# Mutating a minibinder against a polymerase beta nucleotidyltransferase domain

The target, a polymerase beta nucleotidyltransferase domain-containing protein from unclassified Acidobacteriota: MAGLQEGKTVTVTRETVEAALADALTAEPAVVAAYLFGSLARGTAGPLSDVDVALLIRDLGDGEAVCGRTMDELARRLRTSSIDVISLTEAPMPLRYRVVRDGALVVCRDRRVVERFITDTVLHYLDFEPLRNRAFEVMRQAILQNR

The 94-residue starting binder: SLADAELLDPEFREDVGEGTFVYRYRINRPNLSEEEKEEYAEALGEEVIRRVREDYGIDVDPELISAFFFPMTDPDDPGSYLLVIVVRVPKDSQ

The two are predicted to dock like this:
Amino acid sequence: MAGLQEGKTVTVTRETVEAALADALTAEPAVVAAYLFGSLARGTAGPLSDVDVALLIRDLGDGEAVCGRTMDELARRLRTSSIDVISLTEAPMPLRYRVVRDGALVVCRDRRVVERFITDTVLHYLDFEPLRNRAFEVMRQAILQNR
Amino acid sequence: SLADAELLDPEFREDVGEGTFVYRYRINRPNLSEEEKEEYAEALGEEVIRRVREDYGIDVDPELISAFFFPMTDPDDPGSYLLVIVVRVPKDSQ
Repeated sequence: MAGLQEGKTVTVTRETVEAALADALTAEPAVVAAYLFGSLARGTAGPLSDVDVALLIRDLGDGEAVCGRTMDELARRLRTSSIDVISLTEAPMPLRYRVVRDGALVVCRDRRVVERFITDTVLHYLDFEPLRNRAFEVMRQAILQNR
Repeated sequence: SLADAELLDPEFREDVGEGTFVYRYRINRPNLSEEEKEEYAEALGEEVIRRVREDYGIDVDPELISAFFFPMTDPDDPGSYLLVIVVRVPKDSQ
């Protein structure tokens, strides 16, 4: 393919990634939810930024295979290999908590399952990290003082 | 108002000699300001204290309550929140 016809590149933005992910996941009924995280979720993505996706996958699915197929389909649709797709239930707790706290939930097929997963993640995080890192409470107190 | 907050299945969990109460609320309001989040957290935290007292006979120190907001996206209802309220009961309060 000459570069002139391929000069119509897919722009990697939150919107194009969300659309590609929704399409890719139509073939993946085991996926309950998908988060974008990293620079795309924070709104700091540049042209060279990685696409970071986290999937919540039902226990009955083969999570590794689902992640691999999703990554392959995203790479094809977005024309980039800078893609990371992870399983949330297999992620280390610090990463899992960071994804649910800071990520963007862009696909949700079972709200009760997602709500329970977020709850379990919070509880494991509190057991793993002491409560002294309550950033939400610090911001709340600052708001109260400015009134 | 609190009318938009729906209590979900509450949970009591034991952690190594301690009890943890978890109350989850679905808040069916999009685009909450930080002030509005704070108002929900305060009001529902007081409600949780009351529920724990009524259901378990435990007086909870309000300073042991943590509240966490998580934006929820739902194709059928975009722009709601999950509020998770966690109460840890000190060993000597049991």

The binder lays a β-sheet across a mostly helical site. Its Phe68, Phe70 and Val86 meet a hydrophobic patch that includes target Val100, Ile118, Val122, Leu123 and Leu126, with target Arg111, Glu115, Arg116 and Asp127 supplying charges nearby.

All structures here are predicted, and every binding outcome is computed from their interfaces rather than measured. Each variant is built on, and compared with, the best design so far.

## Variant 1

Thr20→Ser/Val86→Ala weakens predicted binding. Binder Val86 rests against target Leu123 and Leu126, whereas alanine only grazes Leu123, and Ser20 gives up threonine's faint touch on the same leucine. The binder repositions, its Arg88 leaving Leu126. Reduced hydrophobic cover is a likely cause, although the two mutations cannot be separated.

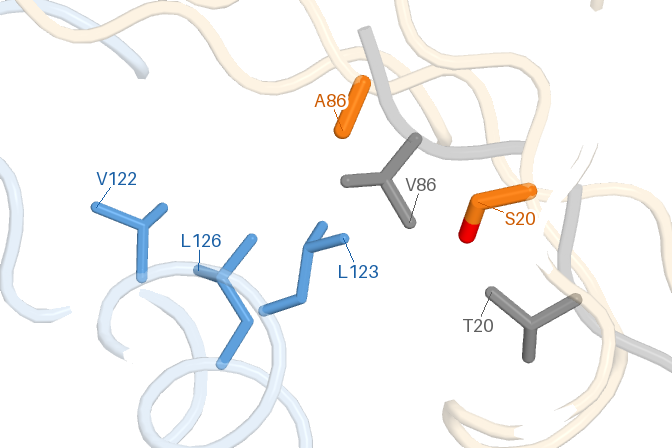
Val86→Ala and Thr20→Ser beside target Val122, Leu123 and Leu126, with old side chains gray, new ones orange and target residues blue. Throughout, dashed lines are the polar contacts of just the one model drawn; the description keeps to bonds found in a majority of the models.

## Variant 2

With Glu11→Met/Glu34→Lys, predicted affinity is about the same. Binder Glu11 forms a salt bridge with target Arg116 but also sits near the like-charged Asp120; methionine exchanges both for contact with target Thr119. Binder Lys34 just reaches target Gln145. As the binder moves, its Arg13 pairs with target Asp127 and its Arg24 escapes target Arg116. Gains and losses may cancel.

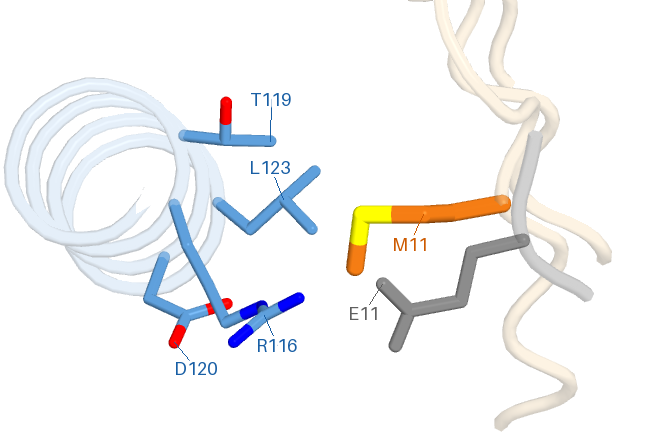
Glu11→Met with target Arg116, Thr119, Asp120 and Leu123.

## Variant 3

Ser93→Leu leaves predicted binding essentially unchanged. The binder settles differently, but neither side chain at this loop position near its C-terminus keeps any contact with the target.

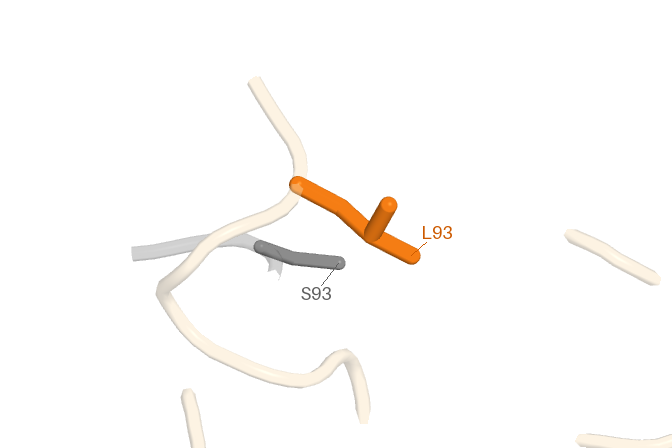
Ser93→Leu, with no target residue near enough to draw.

## Variant 4

Val86→Tyr makes no clear difference to predicted affinity. The tyrosine retains target Leu123 and Leu126, adds Val122 and hydrogen-bonds to the backbone of Thr119. However, the binder shifts, and while new contacts form elsewhere, its Val22, Phe70 and Arg88 lose target Leu123, Arg101 and Leu126, respectively. The larger ring seems to redistribute contact without improving the fit.

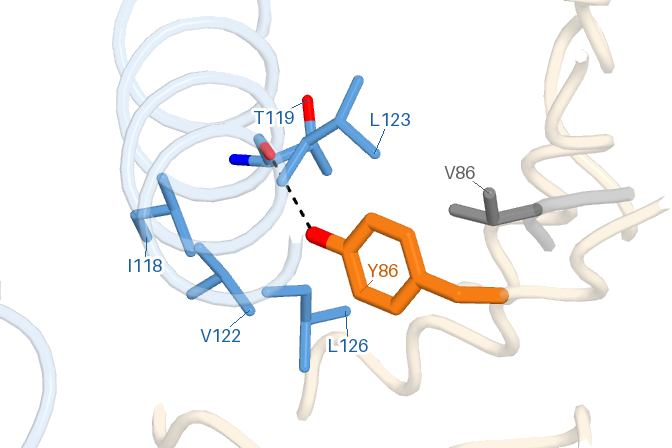
Val86→Tyr among target Thr119, Val122, Leu123 and Leu126.

## Variant 5

Predicted binding holds steady with Asp9→Asn/Ser66→Thr. The binder's loop residue 9 loses a marginal contact with target Arg112, and its Thr66 lightly brushes target Ala135, Phe136 and Met139. These peripheral changes appear to matter little, even though binder Arg88 slips off target Leu126.

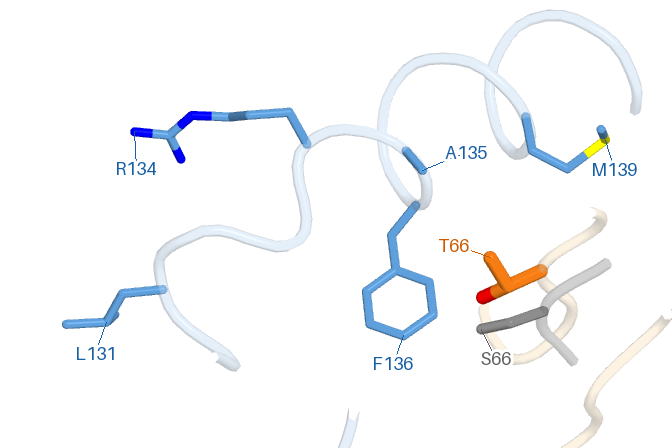
Ser66→Thr near target Ala135, Phe136 and Met139.

## Variant 6

Glu11→Ile increases predicted affinity and is carried forward. Isoleucine only skims target Thr119, abandoning both the salt bridge to Arg116 and the repulsion from Asp120. In the new placement, binder Arg13 trades target Leu123 for a salt bridge with Asp127, Arg24 clears target Arg116, and Ile65 meets target Ile143.

Variant 2 shows similar electrostatic changes without a gain, so they are not a full explanation. Isoleucine's β-branched shape may also suit this binder strand.

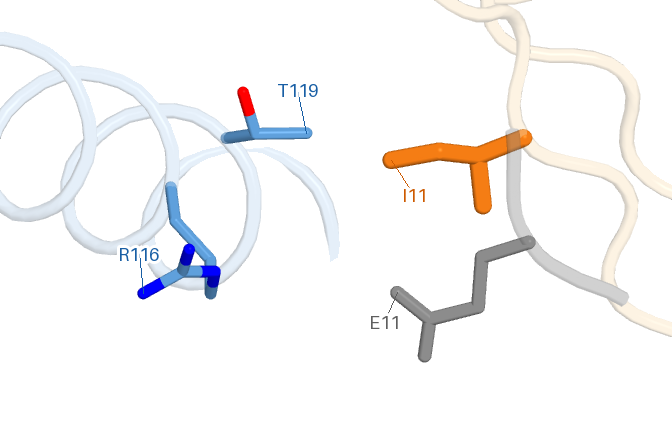
Glu11→Ile next to target Arg116 and Thr119.

## Variant 7

Predicted binding is stronger with Phe12→Tyr/Asp74→Thr, and both mutations are kept. Binder residue 12 has no lasting target contact before or after. In the binder's loop, Thr74 replaces aspartate's salt bridge to target Arg111 with packing against Leu105 and Val106, nonpolar strand residues that suit its methyl group.

This plausibly outweighs further losses, between binder Asp77, Ile65 and Ala67 and target Arg111, Ile143 and Met139, respectively. A contribution from Tyr12 cannot be excluded.

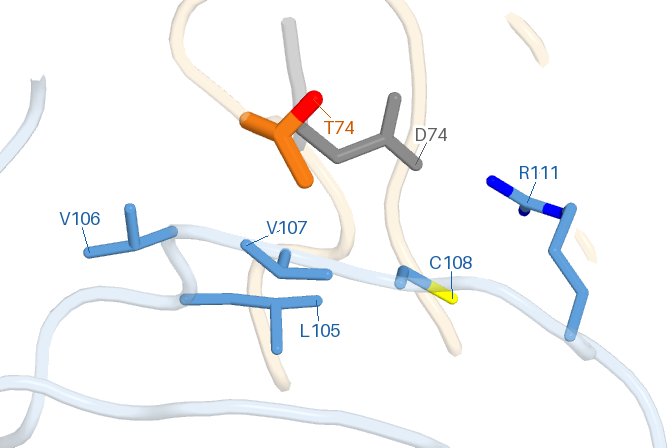
Asp74→Thr with target Leu105, Val106 and Arg111.

## Variant 8

Glu63→Asp/Leu64→Asp decreases predicted affinity. Both positions lie in a binder loop that previously stood clear of the target. Asp63 gains a salt bridge with target Arg140 and Asp64 makes no stable contact, so the contacts do not explain the decline. Replacing leucine with a charge might unsettle the loop.

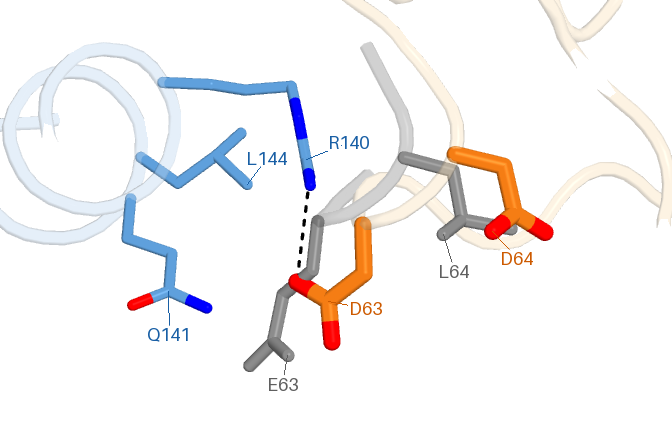
Glu63→Asp and Leu64→Asp near target Arg140, Gln141 and Leu144.

## Variant 9

Glu38→Ile/Met72→Lys gives weaker predicted binding. Binder Met72 nestles among target Leu105, Arg111 and Val114. Lysine instead lies along Ile118 and Glu115, forming a salt bridge with the latter, and binder Ser80 loses its hydrogen bond to target Arg111. Binder residue 38 drops only a faint contact with target Asn146, which makes the vacated, largely nonpolar niche the likelier cause.

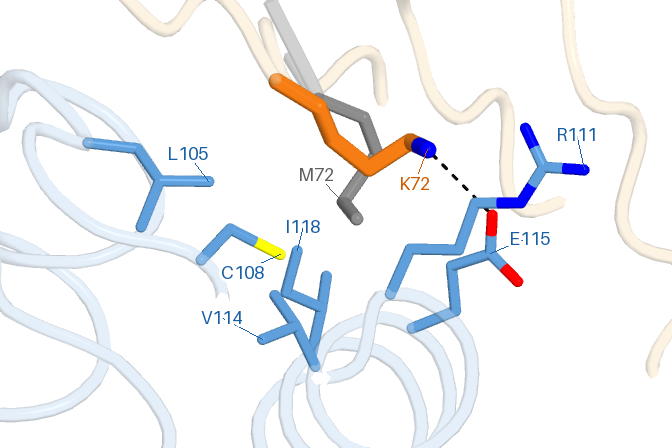
Met72→Lys among target Leu105, Arg111, Val114, Glu115 and Ile118.

## Variant 10

Ser93→Leu, now on the design from variant 7, again leaves predicted affinity level. The position stays away from the target. Binder Arg88 regains contact with target Leu126, with no evident benefit.

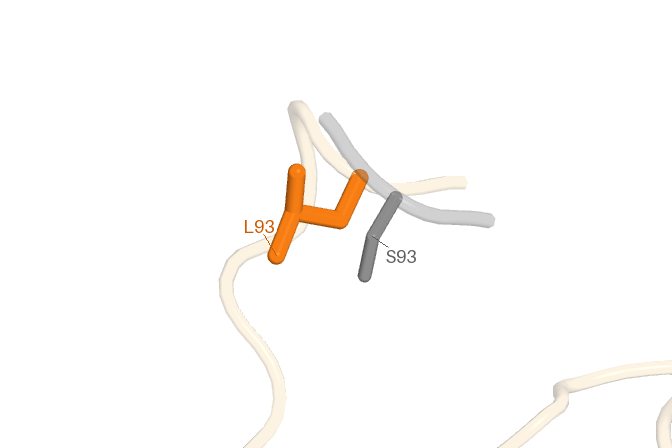
Ser93→Leu, with no target residue within drawing range.

## Variant 11

Predicted binding is far weaker with Phe68→Leu/Phe70→Trp. Binder Phe68 spans target Val122 and Leu126, but leucine reaches only Val122. Trp70 keeps phenylalanine's partners, target Val100, Arg101, Ile118 and Val122, yet the binder is displaced and its Met72 moves from target Arg111 to Glu115. Shrinking one central side chain while enlarging its neighbor probably spoils the fit; each mutation's share is unknown.

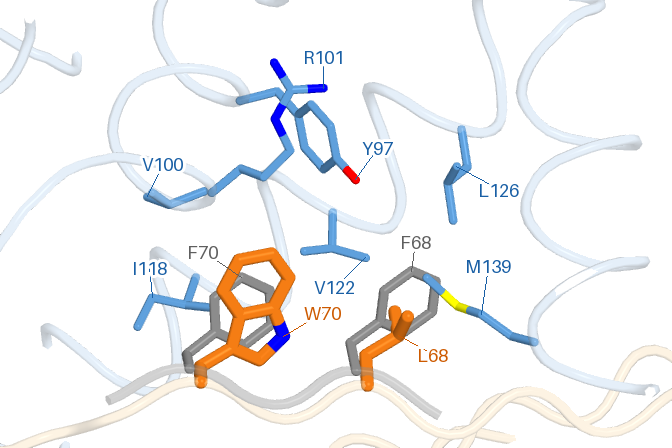
Phe68→Leu and Phe70→Trp against target Val100, Arg101, Ile118, Val122 and Leu126.

## Variant 12

Arg24→Met/Phe68→Gln lowers predicted affinity. Binder Met24 lies against target Thr119, as arginine does. The polar Gln68, however, leaves target Val122 and Leu126 for Arg101. The binder realigns, its Val86 losing target Leu123 and its Arg13 and Arg88 losing their salt bridges to target Asp127. As in variant 11, removing the ring at position 68 is a plausible cause.

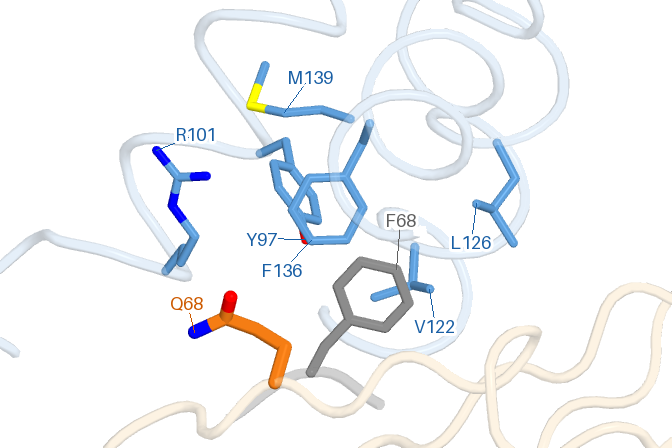
Phe68→Gln with target Tyr97, Arg101, Val122 and Leu126.

## Variant 13

Arg24→Thr/Leu82→Met has little effect on predicted binding. Binder Thr24 hydrogen-bonds to target Thr119, and Met82 preserves leucine's contacts with target Glu115 and Ile118. A shift brings binder Ile11 and Tyr12 against Glu115 but breaks the salt bridge between binder Arg13 and target Asp127. Both mutated positions appear to have some latitude.

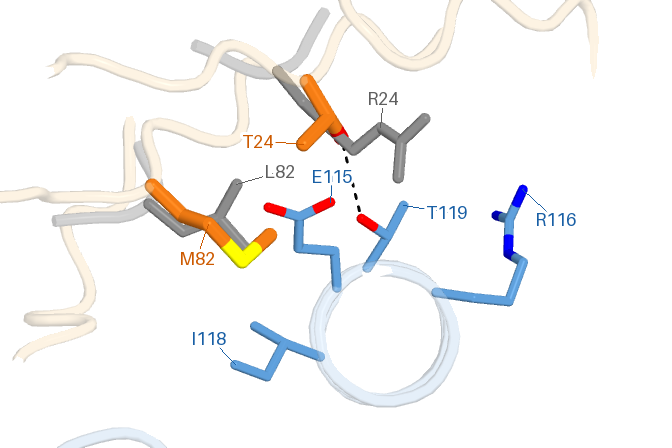
Arg24→Thr and Leu82→Met beside target Glu115, Ile118 and Thr119.

## Variant 14

Predicted affinity stays comparable with Ala41→Ile/Phe68→Tyr. Residue 41, in the binder's helix, remains out of steady contact. Tyr68 covers target Val122 and Leu126 just as phenylalanine does, which supports the inference that an aromatic ring suits this spot.

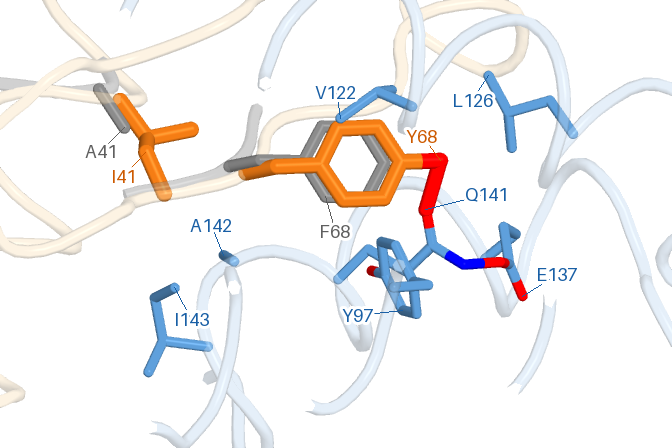
Ala41→Ile and Phe68→Tyr, with target residues including Tyr97, Val122, Leu126 and Ala142.

## Variant 15

Ala67→Tyr/Pro71→Lys strengthens predicted binding, and the pair joins the best design so far. Neither position holds a lasting target contact before or after, although both lie on the binder strand carrying Phe68 and Phe70. The binder adjusts, and its Asp77 recovers the salt bridge with target Arg111.

That bridge also returns in the less favorable variant 12, so the effect may be indirect. Tyrosine generally favors strands and removing proline restores a backbone NH, so either mutation could steady the sheet.

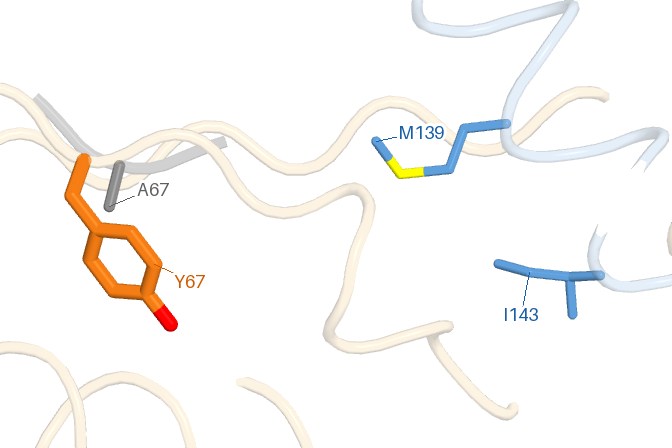
Ala67→Tyr near target Met139 and Ile143.

## Variant 16

Ser66→Gln produces no appreciable change in predicted affinity. The longer side chain reaches target Leu126, which serine does not, and the binder shifts. Binder Phe68 and Val86 already cover that leucine, so further contact may add little.

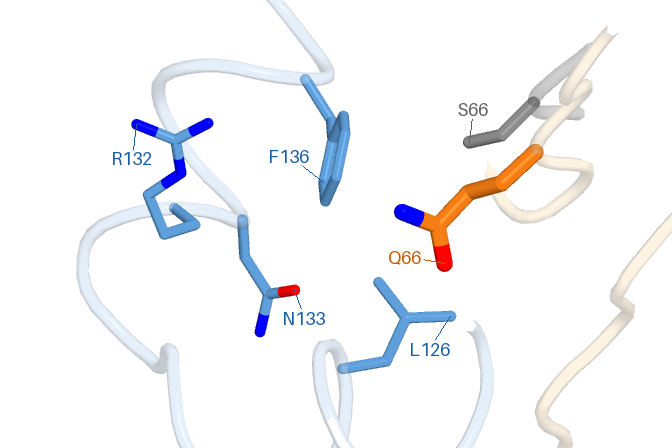
Ser66→Gln with target Leu126, Arg132, Asn133 and Phe136.

## Variant 17

With Arg13→Lys/Thr73→Pro, predicted binding is weaker. Binder Lys13 fails to keep arginine's salt bridge to target Asp127 and merely brushes Leu123. Pro73 makes only glancing contacts with target Leu105 and Arg111, while binder Thr74 loses target Leu105 and Val106, and binder Pro75 loses Val106. Variant 13 tolerates the loss of the same salt bridge, which suggests, without proving, that loop distortion by proline matters more.

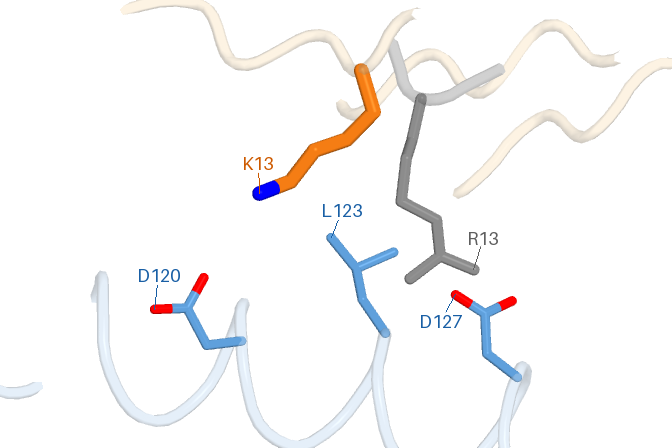
Arg13→Lys beside target Asp120, Leu123 and Asp127.

## Variant 18

Ser66→Gln/Thr73→Ser leaves predicted affinity much as it is. Binder Gln66 lightly contacts target Leu126 and Glu137, and Ser73 retains threonine's slight touch on target Leu105. Binder Ile11 picks up target Arg116. Unlike the variant with proline, this one preserves the loop's neighboring contacts.

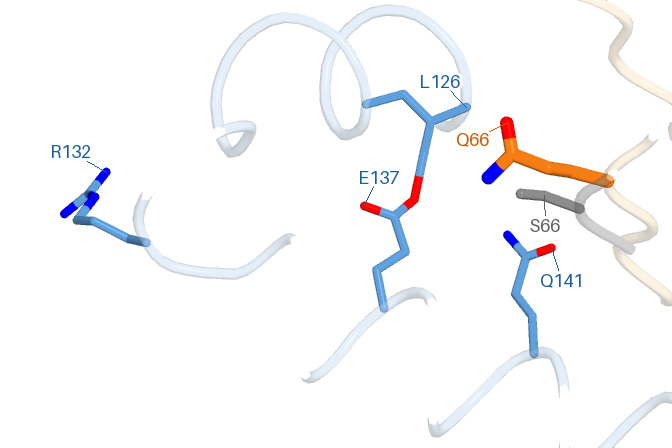
Ser66→Gln near target Leu126, Arg132, Glu137 and Gln141.

## The best design

Variant 15 is the best overall, combining Glu11→Ile, Phe12→Tyr, Ala67→Tyr, Pro71→Lys and Asp74→Thr. Its predicted binding is far stronger than that of the starting design, and its interface is modelled with confidence.

Its sequence: SLADAELLDPIYREDVGEGTFVYRYRINRPNLSEEEKEEYAEALGEEVIRRVREDYGIDVDPELISYFFFKMTTPDDPGSYLLVIVVRVPKDSQ

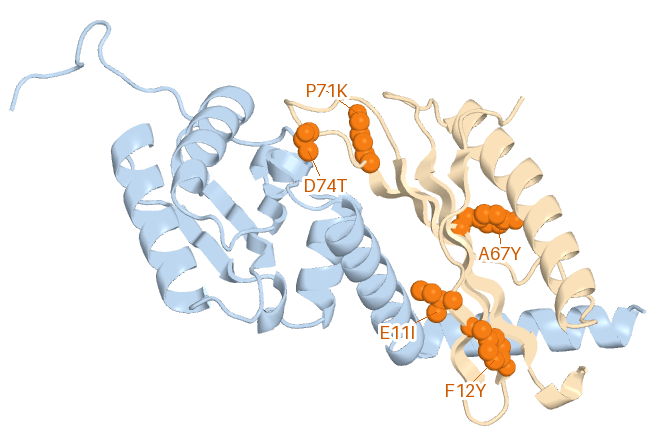
The final complex, with the target pale blue, the binder pale orange and side chains that differ from the start as orange spheres.

## What the target wants

The predictions favor a hydrophobic center. Binder position 68 suits phenylalanine or tyrosine over target Val122 and Leu126, alongside Phe70 against target Val100, Arg101, Ile118 and Val122. Binder Val22 and Val86 cover target Leu123, with tyrosine tolerated at 86, and leucine or methionine at 82 meets target Ile118.

In the binder's loop, they favor Met72, Thr74 and Pro75, which together cover target Leu105, Val106 and Val114. Polar partners line the rim: binder Asp77 and Ser80 for target Arg111, Arg26 for Glu115, Arg24 for Thr119, and Arg13 and Arg88 for Asp127. Isoleucine is preferred to glutamate at binder position 11, and the Tyr67/Lys71 pair seems to help indirectly.

The predictions argue against variants that shrink Val86, remove the ring at 68 (especially together with Trp70), or place charge at 64 or 72 or proline at 73, though each of these comes with a second mutation. An added salt bridge or hydrogen bond is no guarantee of higher predicted affinity; preserving the nonpolar fit appears to matter more.